# Fitting a minibinder to a bacterial SET domain protein

The surface this binder covers is a patchwork of helices, strands and loops, with aromatic side chains lying among methionines and acidic residues. It belongs to a SET domain-containing protein from Betaproteobacteria, and the sequence here may be just one domain of it.

Target sequence: MTRDSGCQQGALAAALLEGLRKELYCELRPSTRHGIGVFAIRSIPKGIDPLVSRLKFRELRLSHSAVKTLPKAVQKALKMFCYFDEAGFLVPSTGLNVVDMAVYLNHDKEPNLRMQSDGSFLSLLSIRKGEELTMDYDHSFGAVHSF

The binder has 80 residues, arranged as four strands followed by two helices.

Starting design: MKVLFEKSYSYGDFELYAAFTSDGYIYVRLKRGDKTKKLKAPYSAEMFLEISLMIRLARQNKNPKKLMAQVMRLVFRSRR

Computed backbone of the complex, before any changes:
Amino acid sequence: MTRDSGCQQGALAAALLEGLRKELYCELRPSTRHGIGVFAIRSIPKGIDPLVSRLKFRELRLSHSAVKTLPKAVQKALKMFCYFDEAGFLVPSTGLNVVDMAVYLNHDKEPNLRMQSDGSFLSLLSIRKGEELTMDYDHSFGAVHSF
Amino acid sequence: MKVLFEKSYSYGDFELYAAFTSDGYIYVRLKRGDKTKKLKAPYSAEMFLEISLMIRLARQNKNPKKLMAQVMRLVFRSRR
Repeated sequence: MTRDSGCQQGALAAALLEGLRKELYCELRPSTRHGIGVFAIRSIPKGIDPLVSRLKFRELRLSHSAVKTLPKAVQKALKMFCYFDEAGFLVPSTGLNVVDMAVYLNHDKEPNLRMQSDGSFLSLLSIRKGEELTMDYDHSFGAVHSF
Repeated sequence: MKVLFEKSYSYGDFELYAAFTSDGYIYVRLKRGDKTKKLKAPYSAEMFLEISLMIRLARQNKNPKKLMAQVMRLVFRSRR
């Protein structure tokens, strides 16, 4: 019983560690281009996706009566950002305190990332630790002109 | 099918219209001057939140190009 729990916890931790090793390349910082930008925390090889997002899989329905128990400011935020209908609100299981770093990618005409046709990214060249990651907002999927 | 939510954005010659429908799809129309792109994808609560956020940010920072790029990213990610 305890051994099975320990084995399961050990396997989950090993998988998480491997995921972090393979996936975490970036952090948010103030940017001289615009507001907040995405920056390399370590060298990023050419030809990889440095912004791999873990799948977020569950959305949960909260009844209107459950939502009414929340502070008024929270209810306002849910109405602003979440789908709702007569049965209640549909909310990501992560809550609202999670944001995809890719949202903060700034523009450059000579970018170091390209957005791919599946919504992932591709590093166009090696990116040094501390460099800002950028994309060309006008070029998607090899489209030469704006959408 | 019914349109359950509509979201829109307009700045300069850029327009975005998004309809979230009872069939579980988002229908997006992106316009820049004379050019129009129409997109369709399934949506989730996460995507609904992300699009709502991107539109709010675009209204504040008046950056329609970023909005269009991010909405296209979210649609294509959803089709994956």

All the structures and effects described here come from computational prediction, and none has been confirmed by experiment. Every mutation is in the binder, and each mutant is built from and compared with the running best, initially the starting design.

## The helical face and its neighboring strands

What happens if we change lysine 35 to histidine and serine 52 to phenylalanine? The calculation strongly disfavors the pair and finds no reliable placement for the binder. Originally, binder Lys35 only grazes target Ser146 and Phe147, while Ser52, in the first helix, rests against target Phe81. There may be no room for a ring at 52, though the two mutations cannot be separated.

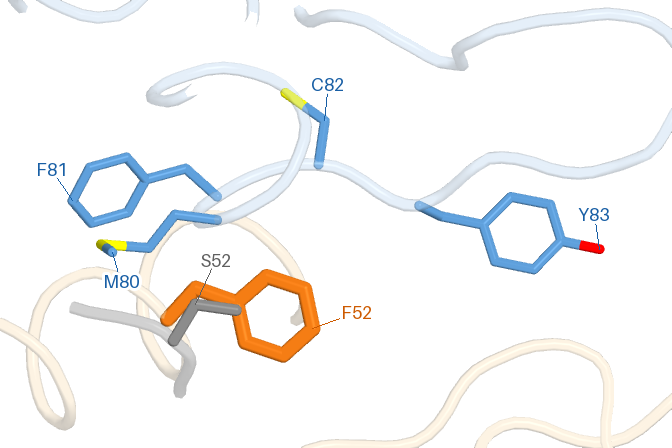
Serine 52 to phenylalanine, with the old side chain in gray, the new in orange, and target Met80, Phe81, Cys82 and Tyr83 in blue. Here and below, any dashes link polar atoms that lie close in one sampled model; a bond that most other predictions lack is treated as absent in the text.

What about lysine 65 to glycine with methionine 72 to isoleucine, both in the second helix? Predicted binding is much stronger, and this mutant becomes the running best. Position 65 gives up a salt bridge to target Asp138, while position 72 trades target Phe147 for Met115, Phe141 and Val144. The binder's fourth strand also gains contact with target Phe141 and Val144. Branched isoleucine plausibly suits this hydrophobic cluster, but the credit belongs to the pair.

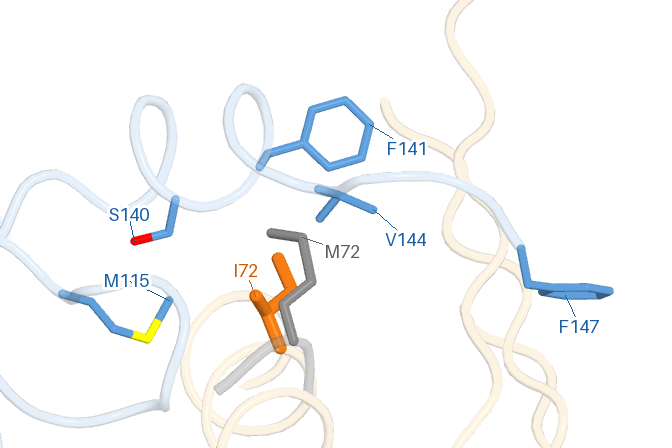
Methionine 72 to isoleucine, among target Met115, Phe141, Val144 and Phe147.

Suppose we trim the first helix, taking serine 52 to alanine and methionine 54 to alanine? This is predicted to be tolerated, without a gain, so the running best stands. Binder Ala52 still meets target Phe81, while Ala54 loses the methionine's contact with target Val103, which therefore seems dispensable.

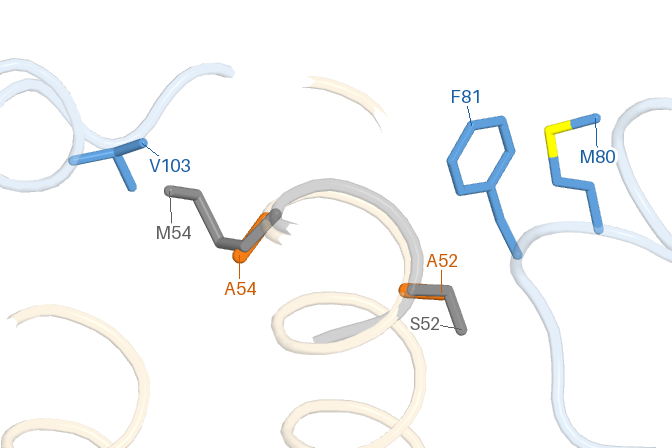
Serine 52 to alanine and methionine 54 to alanine, near target Met80, Phe81 and Val103.

How does glycine 65 to glutamate fare? It is predicted to weaken binding. The glutamate leans on target Tyr137, which glycine hardly reaches, but binder Ala69 loses target Met135. A side chain here may nudge the helix out of its seat.

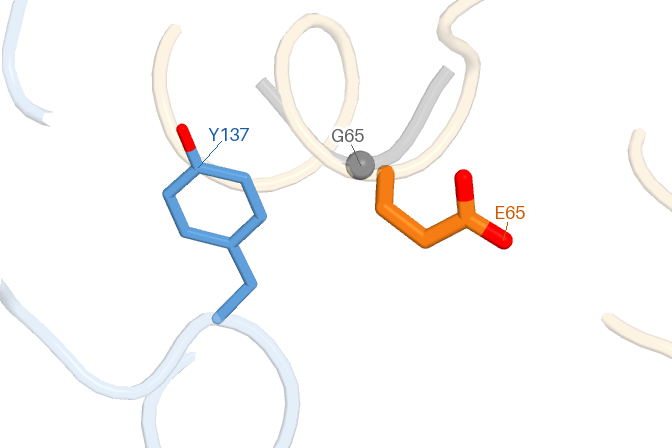
Glycine 65 to glutamate, beside target Tyr137.

What would you expect from phenylalanine 5 to serine with alanine 69 to leucine? Predicted binding is far weaker. In the first strand, binder Ser5 keeps target Tyr83 but loses Phe84. Binder Leu69 adds target Met115 to the alanine's contacts with Met135 and Tyr137. Lost aromatic packing, crowding beneath the second helix, or both could be responsible.

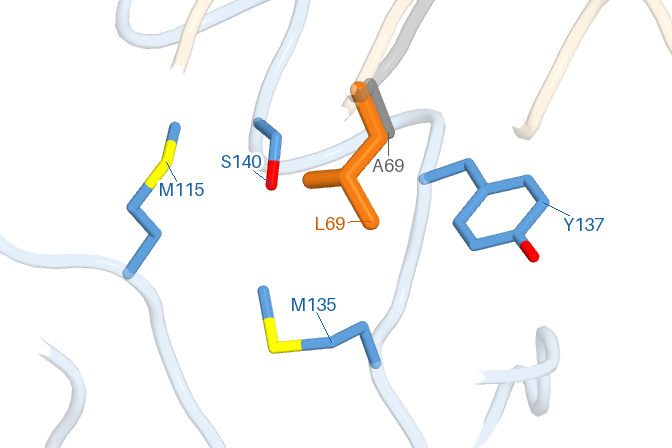
Alanine 69 to leucine, with target Met115, Met135, Tyr137 and Ser140.

And tyrosine 43 to leucine together with leucine 49 to phenylalanine? The calculation favors this mutant, and both mutations are carried forward. Neither position changes partners: loop residue 43 stays on target Tyr83, and helix residue 49 on target Phe81, Pro92 and Leu96. The ring may fill that nonpolar patch more fully. However, binder Lys37 and Arg80 also gain hydrogen bonds to the target backbone, so the source of the improvement is uncertain.

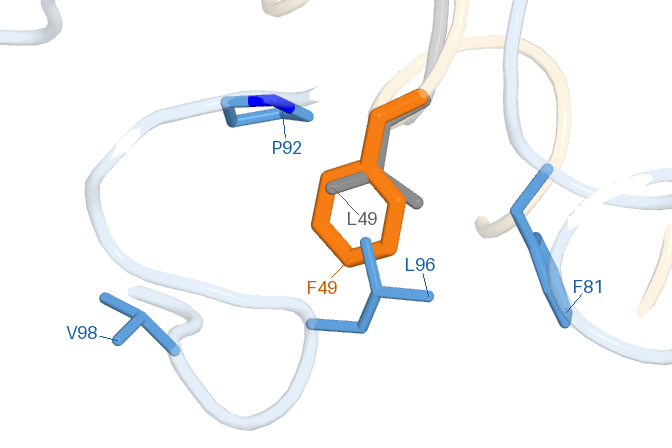
Leucine 49 to phenylalanine, among target Phe81, Pro92, Leu96 and Val98.

## Around the target's C-terminal stretch

What follows from leucine 39 to phenylalanine and lysine 66 to serine? Together they are predicted to impair binding severely. From the fourth strand, binder Phe39 reaches beyond target Val144 to Ser146 and Phe147. In the second helix, binder Ser66 retains target Tyr137 but lacks the lysine's hydrogen bond to target Asn106. Serine may be too short for that bond, and the new ring may disturb the target's tail.

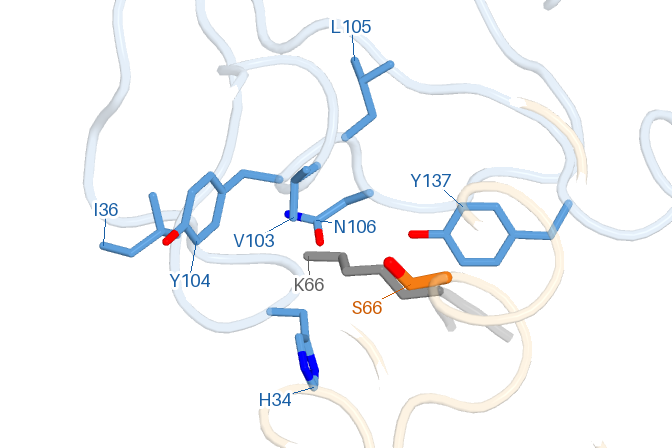
Lysine 66 to serine, with target residues including Val103, Asn106 and Tyr137.

How about methionine 68 to asparagine and phenylalanine 76 to glutamine? This mutant is heavily disfavored by the calculation. Position 68 keeps target Phe141 but loses Tyr137. Position 76, which had covered target Met115, Ser117, Asp118 and Val144, retains only Ser117. Polar amides probably make poor substitutes along this largely hydrophobic face of the second helix.

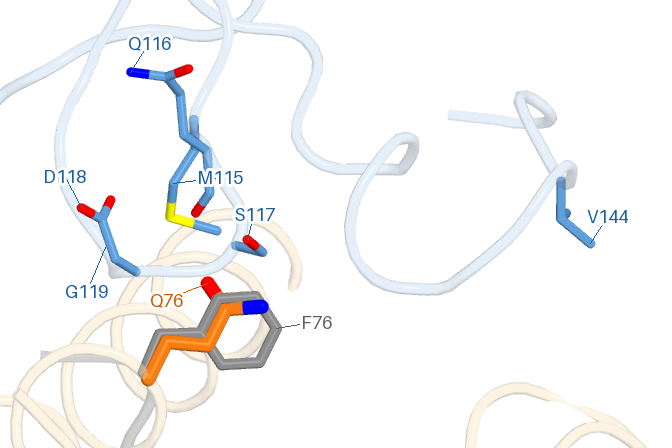
Phenylalanine 76 to glutamine, near target Met115, Ser117, Asp118 and Val144.

What does a ring do, if we change glycine 65 to phenylalanine? Predicted binding is weaker. Where glycine merely brushes target Tyr137, the ring lies against His107, Tyr137 and Asp138. Yet binder Lys37 loses hydrogen bonds to the target backbone, and binder Ala69 again parts from target Met135. Since glutamate and phenylalanine share that last loss, bulk looks a likelier cause than charge.

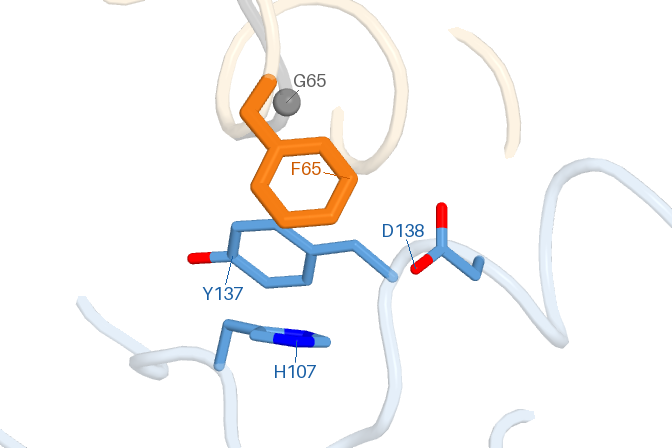
Glycine 65 to phenylalanine, beside target His107, Tyr137 and Asp138.

Does reversing a charge, lysine 35 to glutamate, matter? Predicted binding is essentially unchanged, and the lysine stays. Either side chain rests on target Phe141, suggesting that this contact depends little on the charged tip.

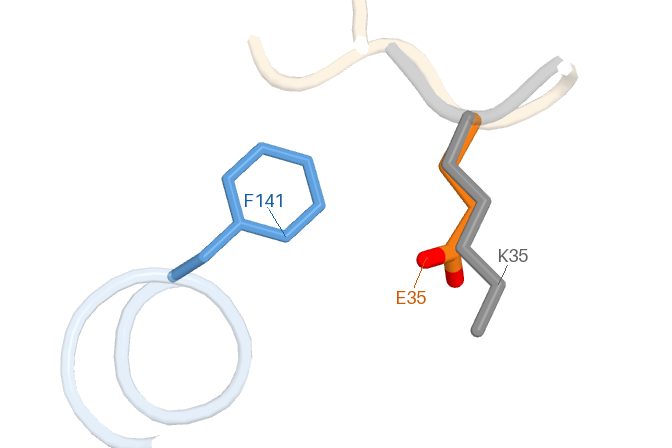
Lysine 35 to glutamate, next to target Phe141.

What of leucine 30 to methionine with lysine 35 to arginine? The calculation has no clear preference, so neither is kept. Position 30, in the third strand, only skims target Phe141 in both versions, and binder Arg35 sits against that ring as lysine does. The main packing seems little altered.

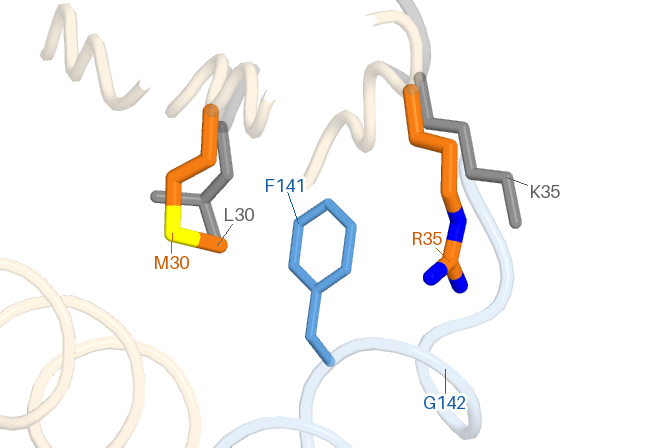
Lysine 35 to arginine and leucine 30 to methionine, with target Phe141 and Gly142.

Where does leucine 39 to tryptophan, on its own, take us? It is predicted to be damaging. Tryptophan keeps target Val144, adds Ser146 and Phe147, and hydrogen bonds to the backbone of target His145. Meanwhile, binder Phe76 gains target Phe147 but loses Met115. Both mutants with a ring at 39 fall behind, so drawing in the tail may cost more than the extra contacts repay.

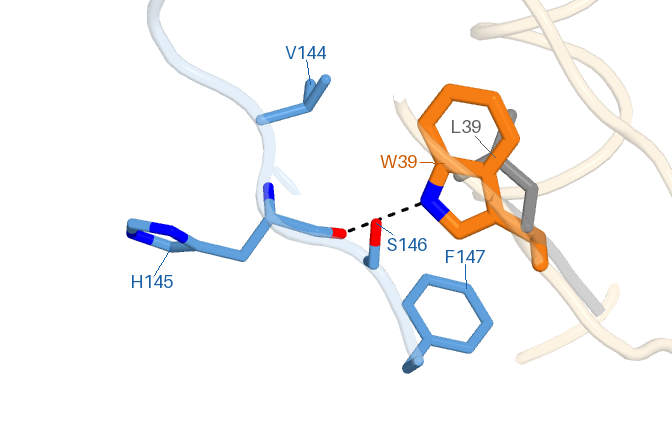
Leucine 39 to tryptophan, alongside target Val144, His145, Ser146 and Phe147.

## The patches around target Phe81 and Met115

What happens when a first-helix residue takes on a charge, leucine 53 to arginine? The mutation is predicted to strengthen binding, giving a new running best. Arginine preserves the leucine's contact with target Phe81 and adds hydrogen bonds to the backbone of target Leu96 and Val98. Its long stem can pack while its tip donates to carbonyl oxygens. That apparently outweighs losses elsewhere, including the bond from the backbone of binder Ala45 to target Glu59.

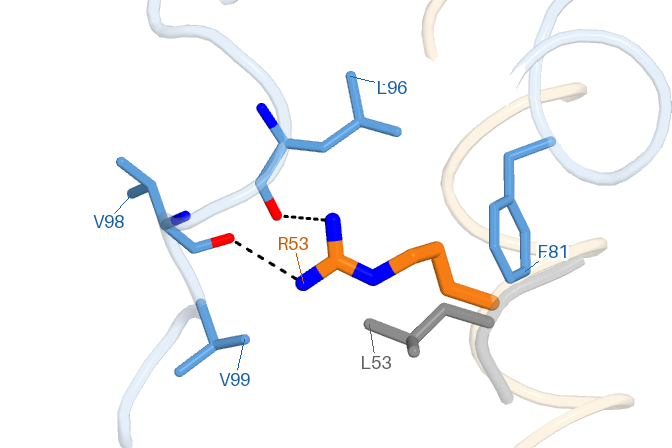
Leucine 53 to arginine, with target Phe81, Leu96, Val98 and Val99.

How would you judge glutamate 46 to aspartate with phenylalanine 48 to leucine? Predicted binding is much weaker. Position 46 touches target Phe57 either way. Binder Phe48, however, spans target Phe81, Cys82 and Tyr83, whereas leucine reaches only Tyr83. The missing ring is the likelier cause, although it is not tested alone.

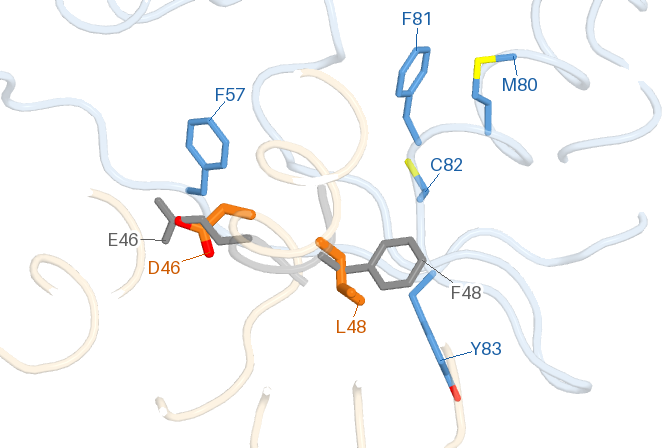
Phenylalanine 48 to leucine and glutamate 46 to aspartate, near target Phe57, Phe81, Cys82 and Tyr83.

What if we combine asparagine 63 to serine with phenylalanine 76 to tryptophan? The pair is predicted to be tolerated, and the running best is unchanged. Loop residue 63 largely withdraws from target His34. Binder Trp76 keeps target Met115 and Ser117, exchanging Asp118 and Val144 for Gln116, Ser140 and Ala143. The fourth strand loses hydrogen bonds to the target's tail, which the new packing may offset.

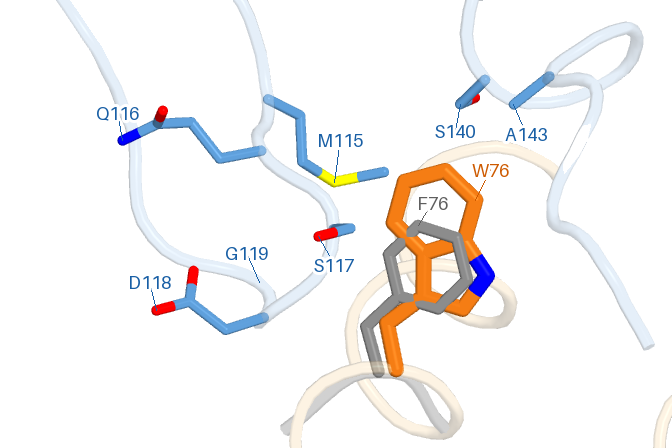
Phenylalanine 76 to tryptophan, among target Met115, Gln116, Ser117, Ser140 and Ala143.

What comes of phenylalanine 49 to leucine with methionine 68 to lysine? The mutant is predicted to be very damaging, and no dependable model of the complex emerges. In the running best, binder Phe49 contacts target Phe57, Phe81, Pro92 and Leu96, and binder Met68 lies against target Tyr137 and Phe141. Earlier designs dock with leucine at 49, so suspicion falls on burying a charge at 68, though that remains an inference.

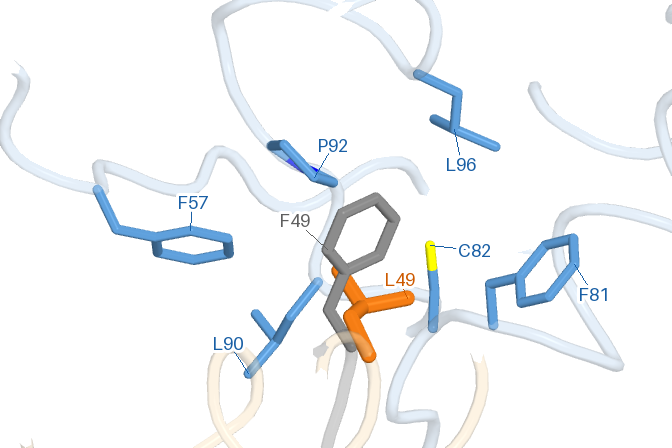
Phenylalanine 49 to leucine, laid onto the earlier design's pose, with target Phe57, Phe81, Pro92 and Leu96.

And leucine 4 to histidine with phenylalanine 48 to arginine? These are predicted to weaken binding greatly. Binder His4 hydrogen bonds to target Tyr83, which leucine scarcely contacts. Binder Arg48 keeps target Tyr83 and forms a salt bridge with Glu59, but leaves Phe81 and Cys82. Binder Arg53 also loses its bond to target Leu96. The new polar interactions seem unable to replace the ring's packing.

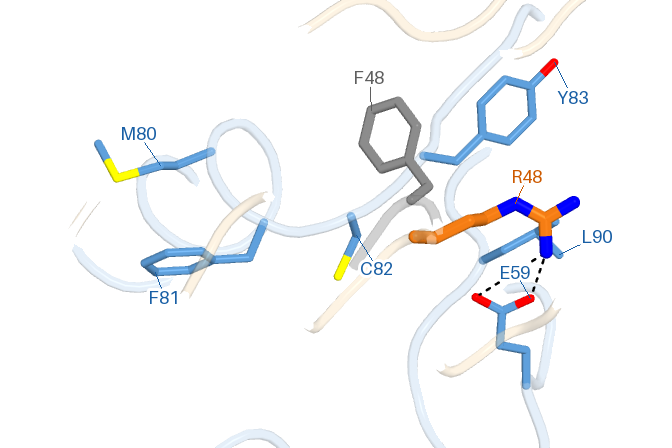
Phenylalanine 48 to arginine, with target Glu59, Phe81, Cys82 and Tyr83.

How do phenylalanine 5 to glutamine and phenylalanine 48 to tyrosine compare? They are disfavored by the calculation. Binder Tyr48 keeps the phenylalanine's partners, while binder Gln5 stays on target Tyr83 and swaps packing against target Phe84 for a hydrogen bond to its backbone. Farther off, binder Lys37 and Lys38 lose hydrogen bonds to the target's tail. Removing the ring at 5 may matter, but the contacts do not settle the cause.

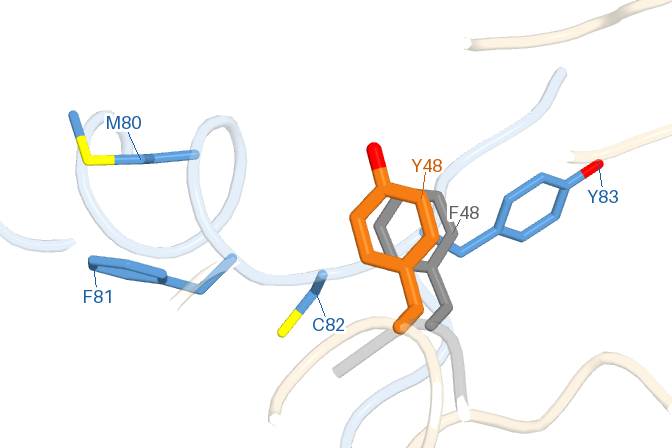
Phenylalanine 48 to tyrosine, beside target Met80, Phe81, Cys82 and Tyr83.

## The whole interface

The best design overall is the mutant that introduces leucine 53 to arginine. It also carries tyrosine 43 to leucine, leucine 49 to phenylalanine, lysine 65 to glycine and methionine 72 to isoleucine. Its interface is modelled with confidence, and its predicted binding is far stronger than the starting design's.

Final design: MKVLFEKSYSYGDFELYAAFTSDGYIYVRLKRGDKTKKLKAPLSAEMFFEISRMIRLARQNKNPGKLMAQVIRLVFRSRR

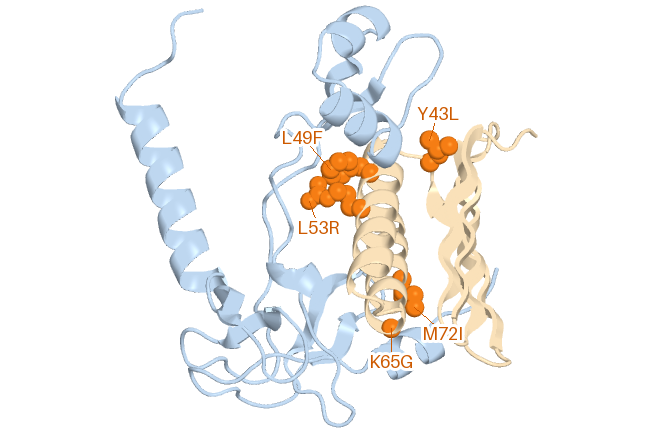
The final complex, with the target in pale blue, the binder in pale orange, and side chains that differ from the start as orange spheres.

So what does this target want? Around target Phe81 and Tyr83, the predictions favor aromatic packing from binder Phe5, Phe48 and Phe49, with a small serine or alanine at 52, although this evidence comes from paired mutations. Binder Arg53 is the one gain shown in isolation, combining nonpolar contact with hydrogen bonds to the target backbone.

Against target Met115, Tyr137, Phe141 and Val144, the predictions favor a close-fitting, nonpolar second helix: glycine at 65, methionine at 68, alanine at 69, isoleucine at 72 and an aromatic ring at 76. Binder Lys66 hydrogen bonds to target Asn106, and binder Arg73 and Arg77 form salt bridges with target Asp100, though no mutant tests those arginines. Binder position 35 accepts either charge.

The predictions argue against bulk at binder position 65 and large rings at 39. With less certainty about individual causes, they also argue against enlarging 52 or 69, removing the rings at 5 or 48, and making 68 or 76 polar. Several disfavored mutants gain contacts, so judge each new interaction by what it displaces.